# Interface variants of a minibinder against a DUF7226 domain-containing protein

The binder covers a largely helical surface on a DUF7226 domain-containing protein from Chloroflexota. Two segments, distant in sequence, form this surface, and both mix aromatic side chains with arginines. Nothing here was measured: all structures and effects on binding are computed predictions.

Target sequence, possibly one domain of the full protein: MNTLATSDIPQADVLWHVARVPEAIIRGHTTHEAIGAYLGAKGQRQGLYYAQAARVLGLVGEPEADGTVPLTPYGRAFAQYDRSAQSTALRRLLREQEPTRSVLRAIRERGGIDYNGIAGVLRRLAPLAESTARRRAHTAAAWLIAAGLAAWRDGKLVAVSAPSERMGWAVVRRRMDSAAR

Starting binder, 67 residues with three helices: SEKIDASKLKDEELFAKLQEFADVVEAGGSKKTVEKAAKKAVELGLFDTKDDFYTGILAFLAFKASQ

Folding the sequences together gives this model.
């Protein structure tokens, strides 16, 4: 059974443009068209794709009835971070949230995967047509590469050596997890 | 001034402290304000490093959204 909707699988290729969506909104560029223009993205639908990708990362919510894309508290906080802090946050985000979490797991389990392997992961998560999953596999790969989590080697996307997974706030994390139950 | 032992705080007290830092970050104003908040949280012992603060505050905000 699929756990995600098709709109939960991103199709905006440039991760660092996705990361600028919250700043666009803070500066008053709050519709898909205005976001796309702020990013310098070519094409009528690019603002939509980047807003949807930002939503996948939890940075924004669904558009309101008037077309305004709202910031989440998470996205507002992210926008206040400098580039280094944002990079750290994105690496953690991509490791912990779908669909890139499952793609990374498949990469590690198989010692690397190609675009067809990535598309297969995406199709298990969401009800995507095969051609759509192949297109969005490119987005997933591009994000992992941009975040420094993966690289192409011999026709396969392979994991880059991960930094330590130690969380110096594990006690706090356990308390949040317990309270959620 | 004194370090916090997060393991000894009640959930309510811990989450209130995290909310205080989250509010400072979310209000923003400048990247220097956020960096000062991160340094203070580390000095208090709530997080081991600034990077732990940045990712931990985002995780806390995601947790609050799920309540």
């Amino acid at each position: 059974m699929n756990t995600l909707a098709t709109s939960d699988i991103p199709q905006a290729d440039v991760l660092w443009h996705v990361a600028r969506v919250p700043e666009a909104i803070i500066r008053g560029h709050t519709t898909h068209e205005a976001i796309g223009a702020y990013l310098g993205a070519k094409g009528q639908r690019q603002g939509l794709y980047y807003a949807q990708a930002a939503r996948v990362l939890g940075l924004v919510g669904e558009p309101e009835a008037d077309g305004t894309v709202p910031l989440t508290p998470y996205g507002r906080a992210f926008a206040q971070y400098d580039r280094s802090a944002q990079s750290t946050a994105l690496r953690r985000l991509l490791r912990e949230q779908e669909p890139t979490r499952s793609v990374l797991r498949a990469i590690r389990e198989r010692g690397g995967i190609d675009y067809n392997g990535i598309a297969g992961v995406l199709r298990r998560l969401a009800p995507l047509a095969e051609s759509t999953a192949r297109r969005r596999a490119h987005t997933a790969a591009a994000w992992l590469i941009a975040a420094g989590l993966a690289a192409w080697r011999d026709g396969k996307l392979v994991a880059v050596s991960a930094p330590s997974e130690r969380m110096g706030w594990a006690v706090v994390r356990r308390r949040m997890d317990s309270a959620a139950r | 001034s004194e370090k916090i032992d997060a393991s000894k705080l009640k959930d309510e007290e811990l989450f209130a402290k995290l909310q205080e830092f989250a509010d400072v970050v979310e209000a923003g104003g400048s990247k220097k304000t956020v960096e000062k908040a991160a340094k203070k949280a580390v000095e208090l012992g709530l997080f081991d490093t600034k990077d732990d603060f940045y990712t931990g505050i985002l995780a806390f905000l995601a947790f609050k959204a799920s309540q």

Each candidate is made from and compared with the current lead, initially the starting binder. Target residues are labeled as such, and all others belong to the binder.

1. With A6→P, S7→E and A59→V, predicted binding weakens sharply. In the current lead, A6 forms a backbone hydrogen bond with target R175, S7 grazes target V171 and R175, and A59 in helix 3 rests against target W169. The candidate cannot be placed reliably on the target, and the three effects cannot be separated.

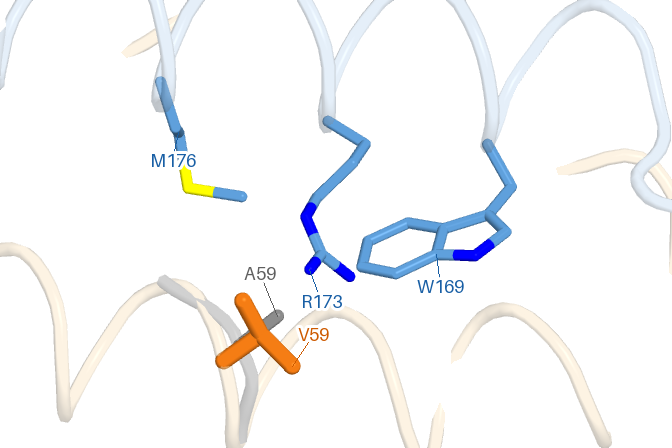
A59→V near target W169, R173 and M176, with the old side chain gray, the new one orange and target residues blue. Only one of the repeated predictions is pictured each time, with dashes for its possible hydrogen bonds; the discussion ignores those that don't recur across predictions.

2. The edit modeled here is G28→A, and it appears to enhance binding. The loop glycine only brushes target Q80, whereas alanine sits against it and forms a backbone hydrogen bond. The methyl group may both add contact and steady the loop. Elsewhere, T55 gains contact with target W169, while V25 loses target Y81 and D51 loses target T88. The edit is carried forward.

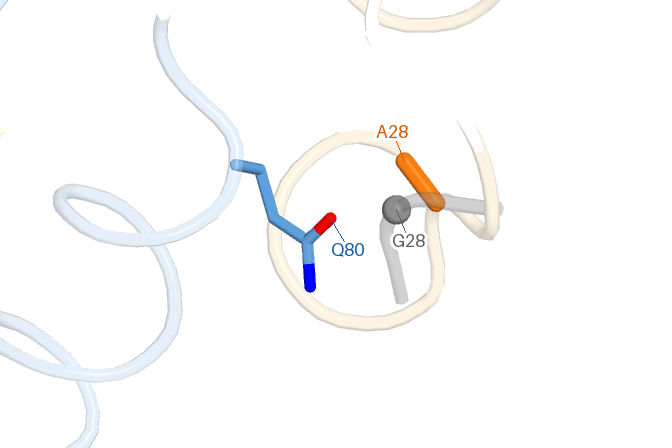
G28→A beside target Q80.

3. It seems from the prediction that A59→V, placed alone in the current lead, is strongly unfavorable to binding. Alanine lies against target W169, but valine leaves no dependable binding arrangement. Its branched side chain may be hard to accommodate in this sequence context.

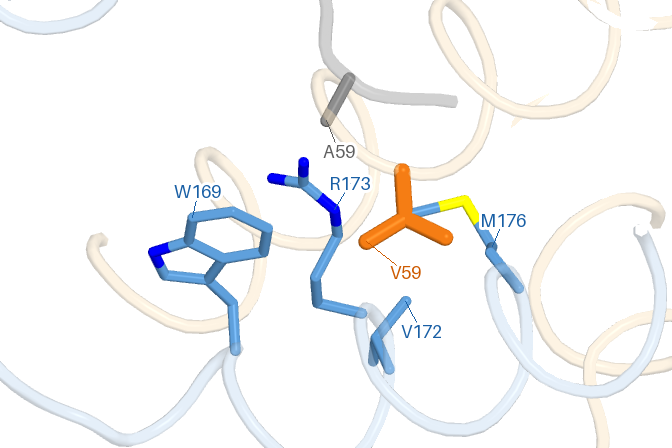
A59→V overlaid on the lead's pose, near target W169, V172, R173 and M176.

4. For D52→M, predicted binding deteriorates relative to the current lead. The helix 3 aspartate contacts target W169. Methionine lies against target R166 instead, and F47 also loses contact with target W169. Reduced coverage of the tryptophan, or removal of a negative charge near the arginine, could explain the decline.

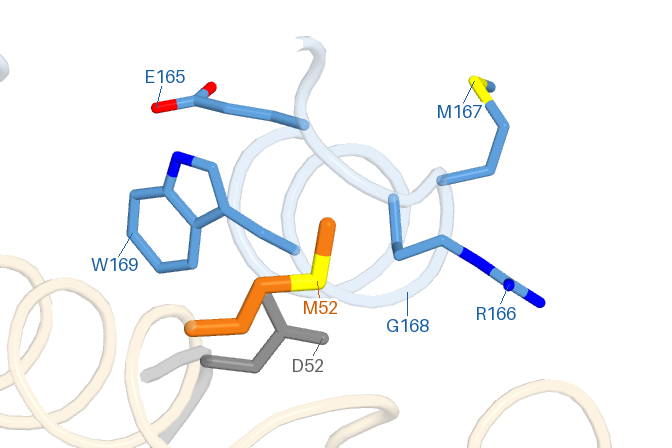
D52→M near target R166, G168 and W169.

5. If K10→H, Y54→S and F63→Q are applied, binding is expected to fall steeply. Loop residue K10 hardly reaches target R175, but in helix 3, Y54 engages target Y81 and A85, and F63 covers target M176, A179 and A180. The edited complex is uncertain. Exchanging two aromatic rings for polar groups plausibly removes useful packing, although no edit is isolated.

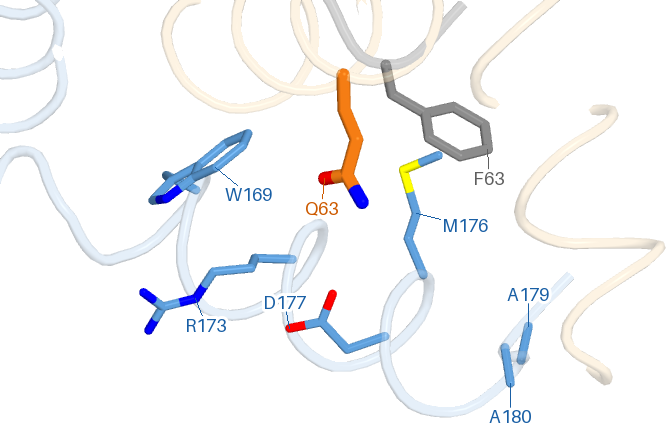
F63→Q near target M176, A179 and A180.

6. With L14→I, L58→F and Q67→M, modeled binding weakens greatly. Beforehand, L14 in helix 1 meets target V172 and R175, L58 in helix 3 nestles among target Y74, A77 and Y81, and terminal Q67 skims target A179 and A180. No reliable placement remains. Both leucine replacements stay hydrophobic, so altered shape is a possible cause.

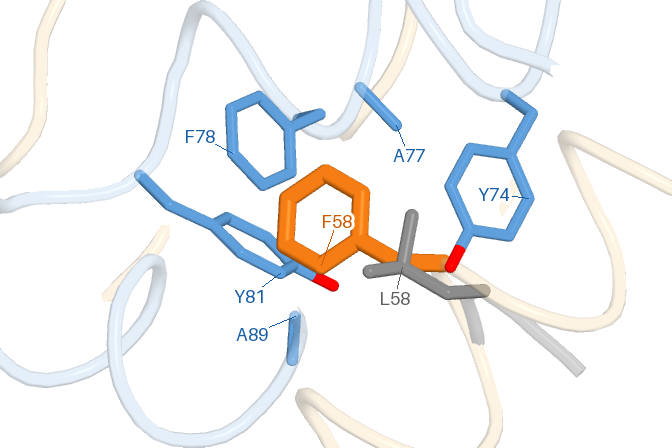
L58→F overlaid on the lead's pose, near target Y74, A77, F78 and Y81.

7. This candidate models T55→P, which appears to impair binding severely. T55 touches target W169, and the new contacts cannot be assigned. Proline lacks the backbone amide hydrogen used in helical hydrogen bonding, so it probably distorts helix 3, which supplies much of the interface.

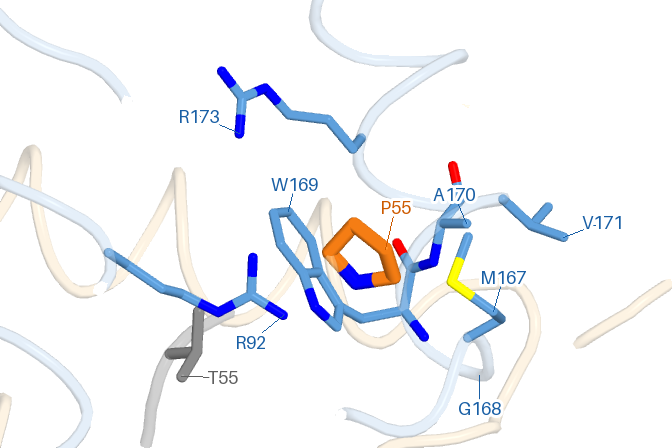
T55→P overlaid on the lead's pose, near target R92, G168 and W169.

8. E26→A, placed in the current lead, seems inconsequential for predicted binding. The helix 1 glutamate lies along target P73 and R76, while alanine only grazes target R76 and Q80. D51 regains target T88, but packing is lost between A28 and target Q80 and between T55 and target W169. The glutamate appears dispensable, though the edit is not kept.

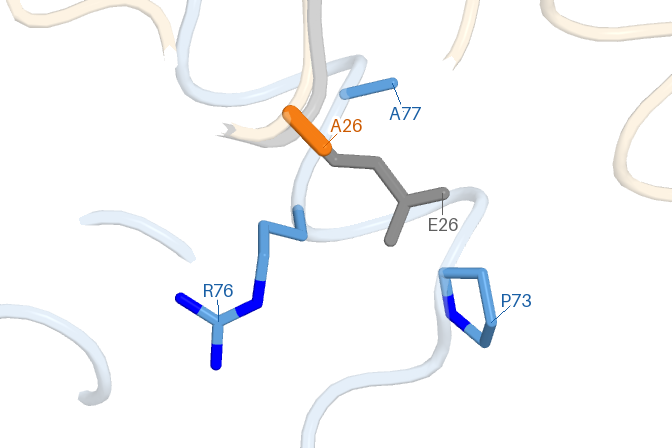
E26→A near target P73, R76 and A77.

9. For L18→P, D48→L and I57→N, predicted binding deteriorates markedly. Loop residue D48 contacts target G168, while L18 and I57 lie at the fringes of target V172 and Y81, respectively. The candidate has no trustworthy bound position. Proline in helix 1 and a polar replacement in helix 3 may disturb the binder's own fold, but individual effects are unresolved.

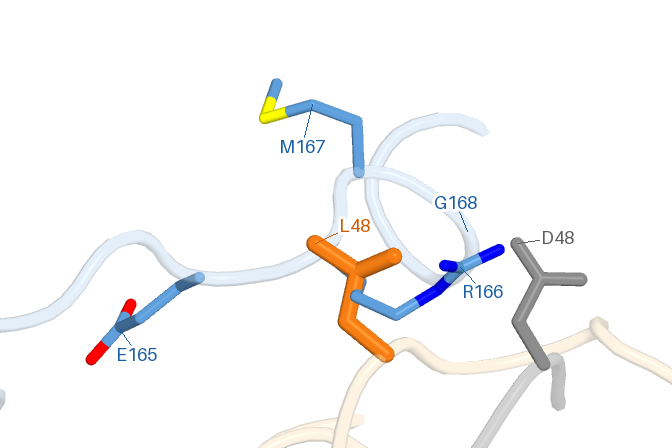
D48→L overlaid on the lead's pose, near target R166 and G168.

10. If L61→F is applied, computed binding drops sharply. The helix 3 leucine fits against target P73 and Y74, whereas phenylalanine yields no well-defined complex. The larger, rigid ring probably exceeds the available space.

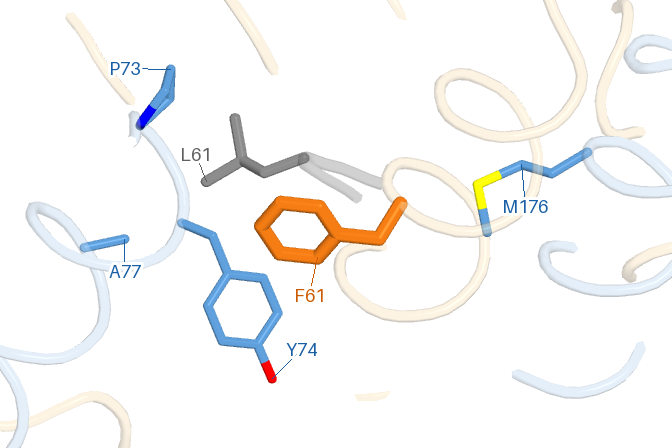
L61→F overlaid on the lead's pose, near target P73, Y74 and A77.

11. With V34→S, D52→E and A59→I, predicted binding becomes much weaker. V34 in helix 2 ordinarily meets target Q80 and Y81, and both D52 and A59 touch target W169. The new contacts are uncertain. Lost nonpolar surface at the first patch or crowding at the second could contribute.

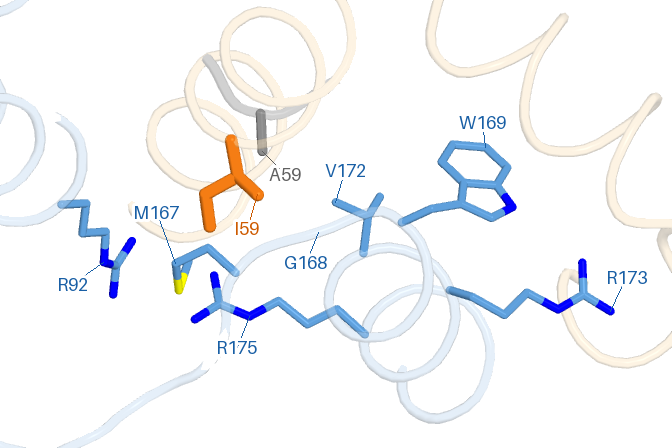
A59→I near target R92, W169 and R173.

12. Modeled together, F15→W, V25→Q and L61→K appear to impair binding greatly. In helix 1, F15 contacts target M176 and A179, and V25 contacts target A77; L61 adjoins target P73 and Y74. No credible arrangement emerges after editing. Added bulk, polarity and charge may each suit these largely nonpolar sites poorly.

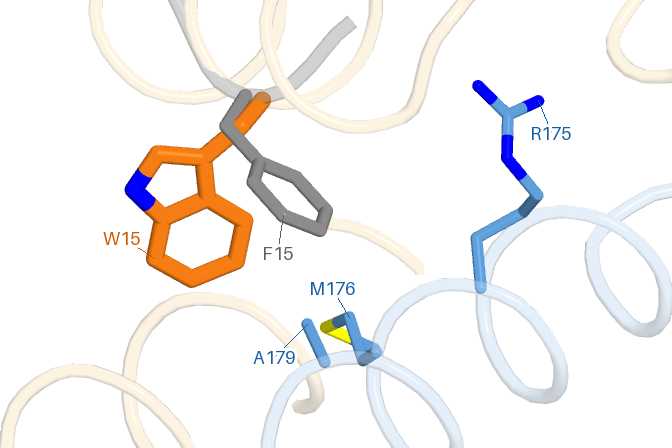
F15→W overlaid on the lead's pose, near target R175, M176 and A179.

13. It seems that Q67→K is unfavorable to predicted binding. Glutamine lightly touches target A179 and A180, whereas lysine finds no steady partner. F47 loses target W169, F63 loses target A179, and E35 approaches the like-charged target D82. These shifts may outweigh a restored contact from V25 to target Y81 and a hydrogen bond from D51 to target T88.

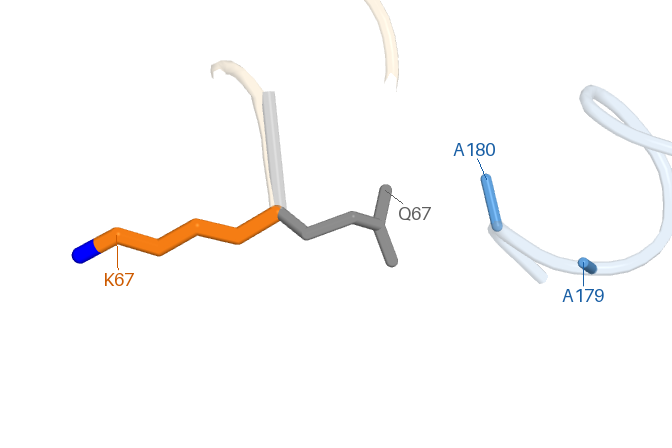
Q67→K near target A179 and A180.

14. For A28→V, modeled binding is far poorer than in the current lead. Alanine provides packing and a backbone hydrogen bond to target Q80, but the valine candidate cannot be positioned with confidence. Given the glycine comparison, this loop seems to have room for a methyl group but not a branched side chain.

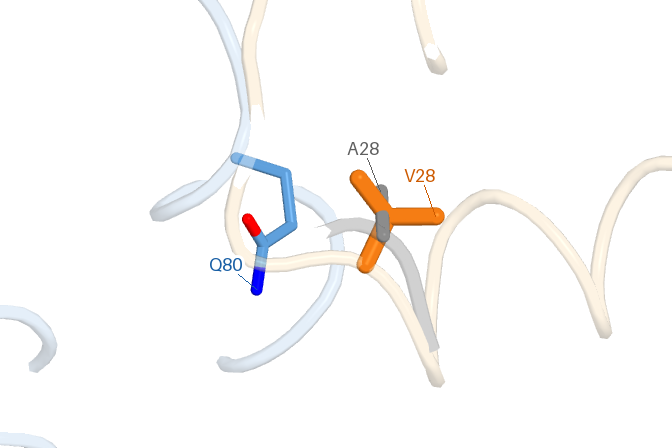
A28→V overlaid on the lead's pose, beside target Q80.

15. If S7→E, K10→S and A59→V are applied, binding is expected to rise. Two marginal loop contacts become definite: E7 rests against target V171, and S10 forms a backbone hydrogen bond with target R175. V59 keeps alanine's contact with target W169 and adds target R92 and M176, while D52 gains a salt bridge to target R166. Valine fares badly in candidates 1 and 3, so its fit probably depends on the accompanying residues, and no single edit can be credited. All three are carried forward.

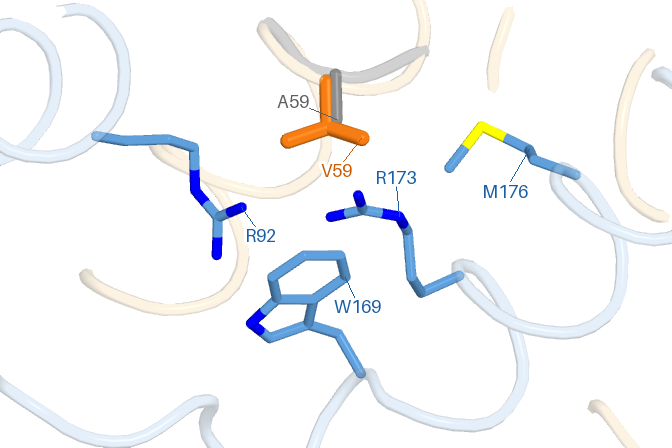
A59→V near target R92, W169, R173 and M176.

16. With D52→W, Y54→T and F63→W, predicted binding weakens severely. In the current lead, D52 pairs with target R166, Y54 meets target Y81 and A85, and F63 spans target M176, A179 and A180. The resulting interface is indeterminate. Loss of the charge pair, removal of the tyrosine ring and the bulk of two tryptophans are all possible causes.

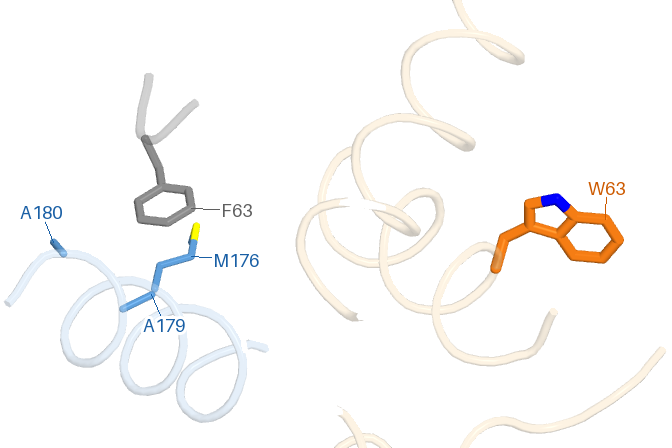
F63→W overlaid on the lead's pose, near target M176, A179 and A180.

17. The modeled edits are L9→K, V34→I and D52→I, and they appear to impair binding heavily. L9 has a backbone hydrogen bond with target R175, V34 adjoins target Q80 and Y81, and D52 engages target R166 and W169. Their replacements have no dependable contacts to compare. Isoleucine cannot preserve the salt bridge, although the other edits may also matter.

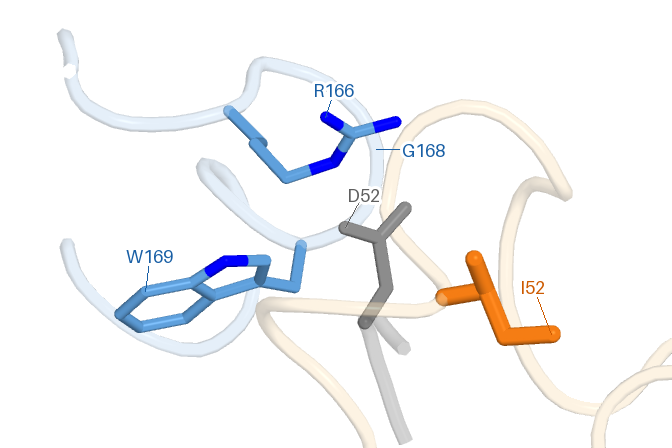
D52→I overlaid on the lead's pose, near target R166, G168 and W169.

18. Placed in the current lead, L14→Y seems highly unfavorable to computed binding. Leucine lies against target R175, while tyrosine leaves the binder's placement unsettled. The larger ring may crowd this arginine, which several nearby binder residues also hold.

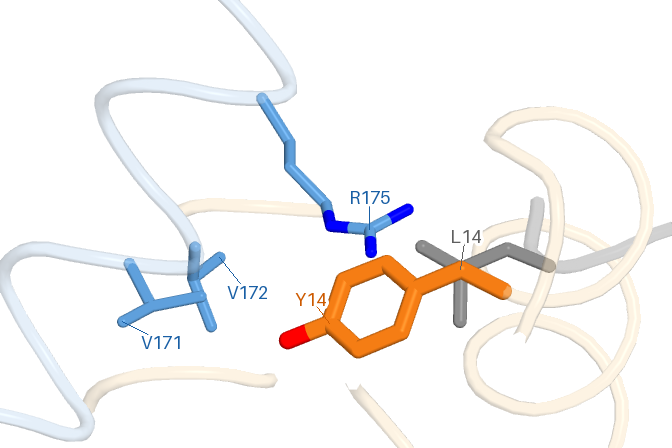
L14→Y near target V171, V172 and R175.

Candidate 15 is the best design overall, carrying S7→E, K10→S, G28→A and A59→V. It has a confidently modeled interface and is predicted to bind far better than the starting binder.

Final sequence: SEKIDAEKLSDEELFAKLQEFADVVEAAGSKKTVEKAAKKAVELGLFDTKDDFYTGILVFLAFKASQ

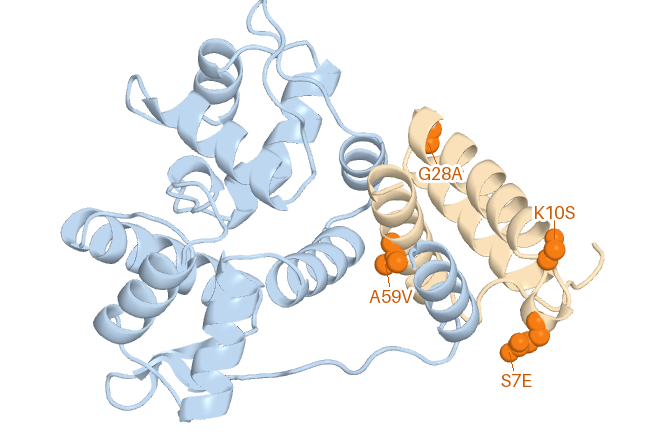
The final complex, with the target pale blue, the binder pale orange and side chains that differ from the start shown as orange spheres.

Against this target, the predictions favor a closely fitted, largely hydrophobic helix 3. Y54, L58 and L61 cover the patch around target Y74 and Y81, supported by V25 and V34. T55 and V59 meet target R92 and W169, and F60 and F63 join F15 around target M176. Several of these positions are varied only in combination or not at all, so their preferences are partly inferred from contacts.

Around this core, the predictions favor alanine at position 28 beside target Q80 and aspartate at 52 near target R166. Target R175 is held by L14, a salt bridge from D11 and backbone hydrogen bonds from positions 6, 9 and 10. Valine at 59 is favored only in the candidate with both E7 and S10, while position 26 tolerates alanine. The changes to avoid, on these predictions, are proline within helix 3, aromatic replacements for L14 or L61, valine at 28, methionine at 52 and lysine at 67.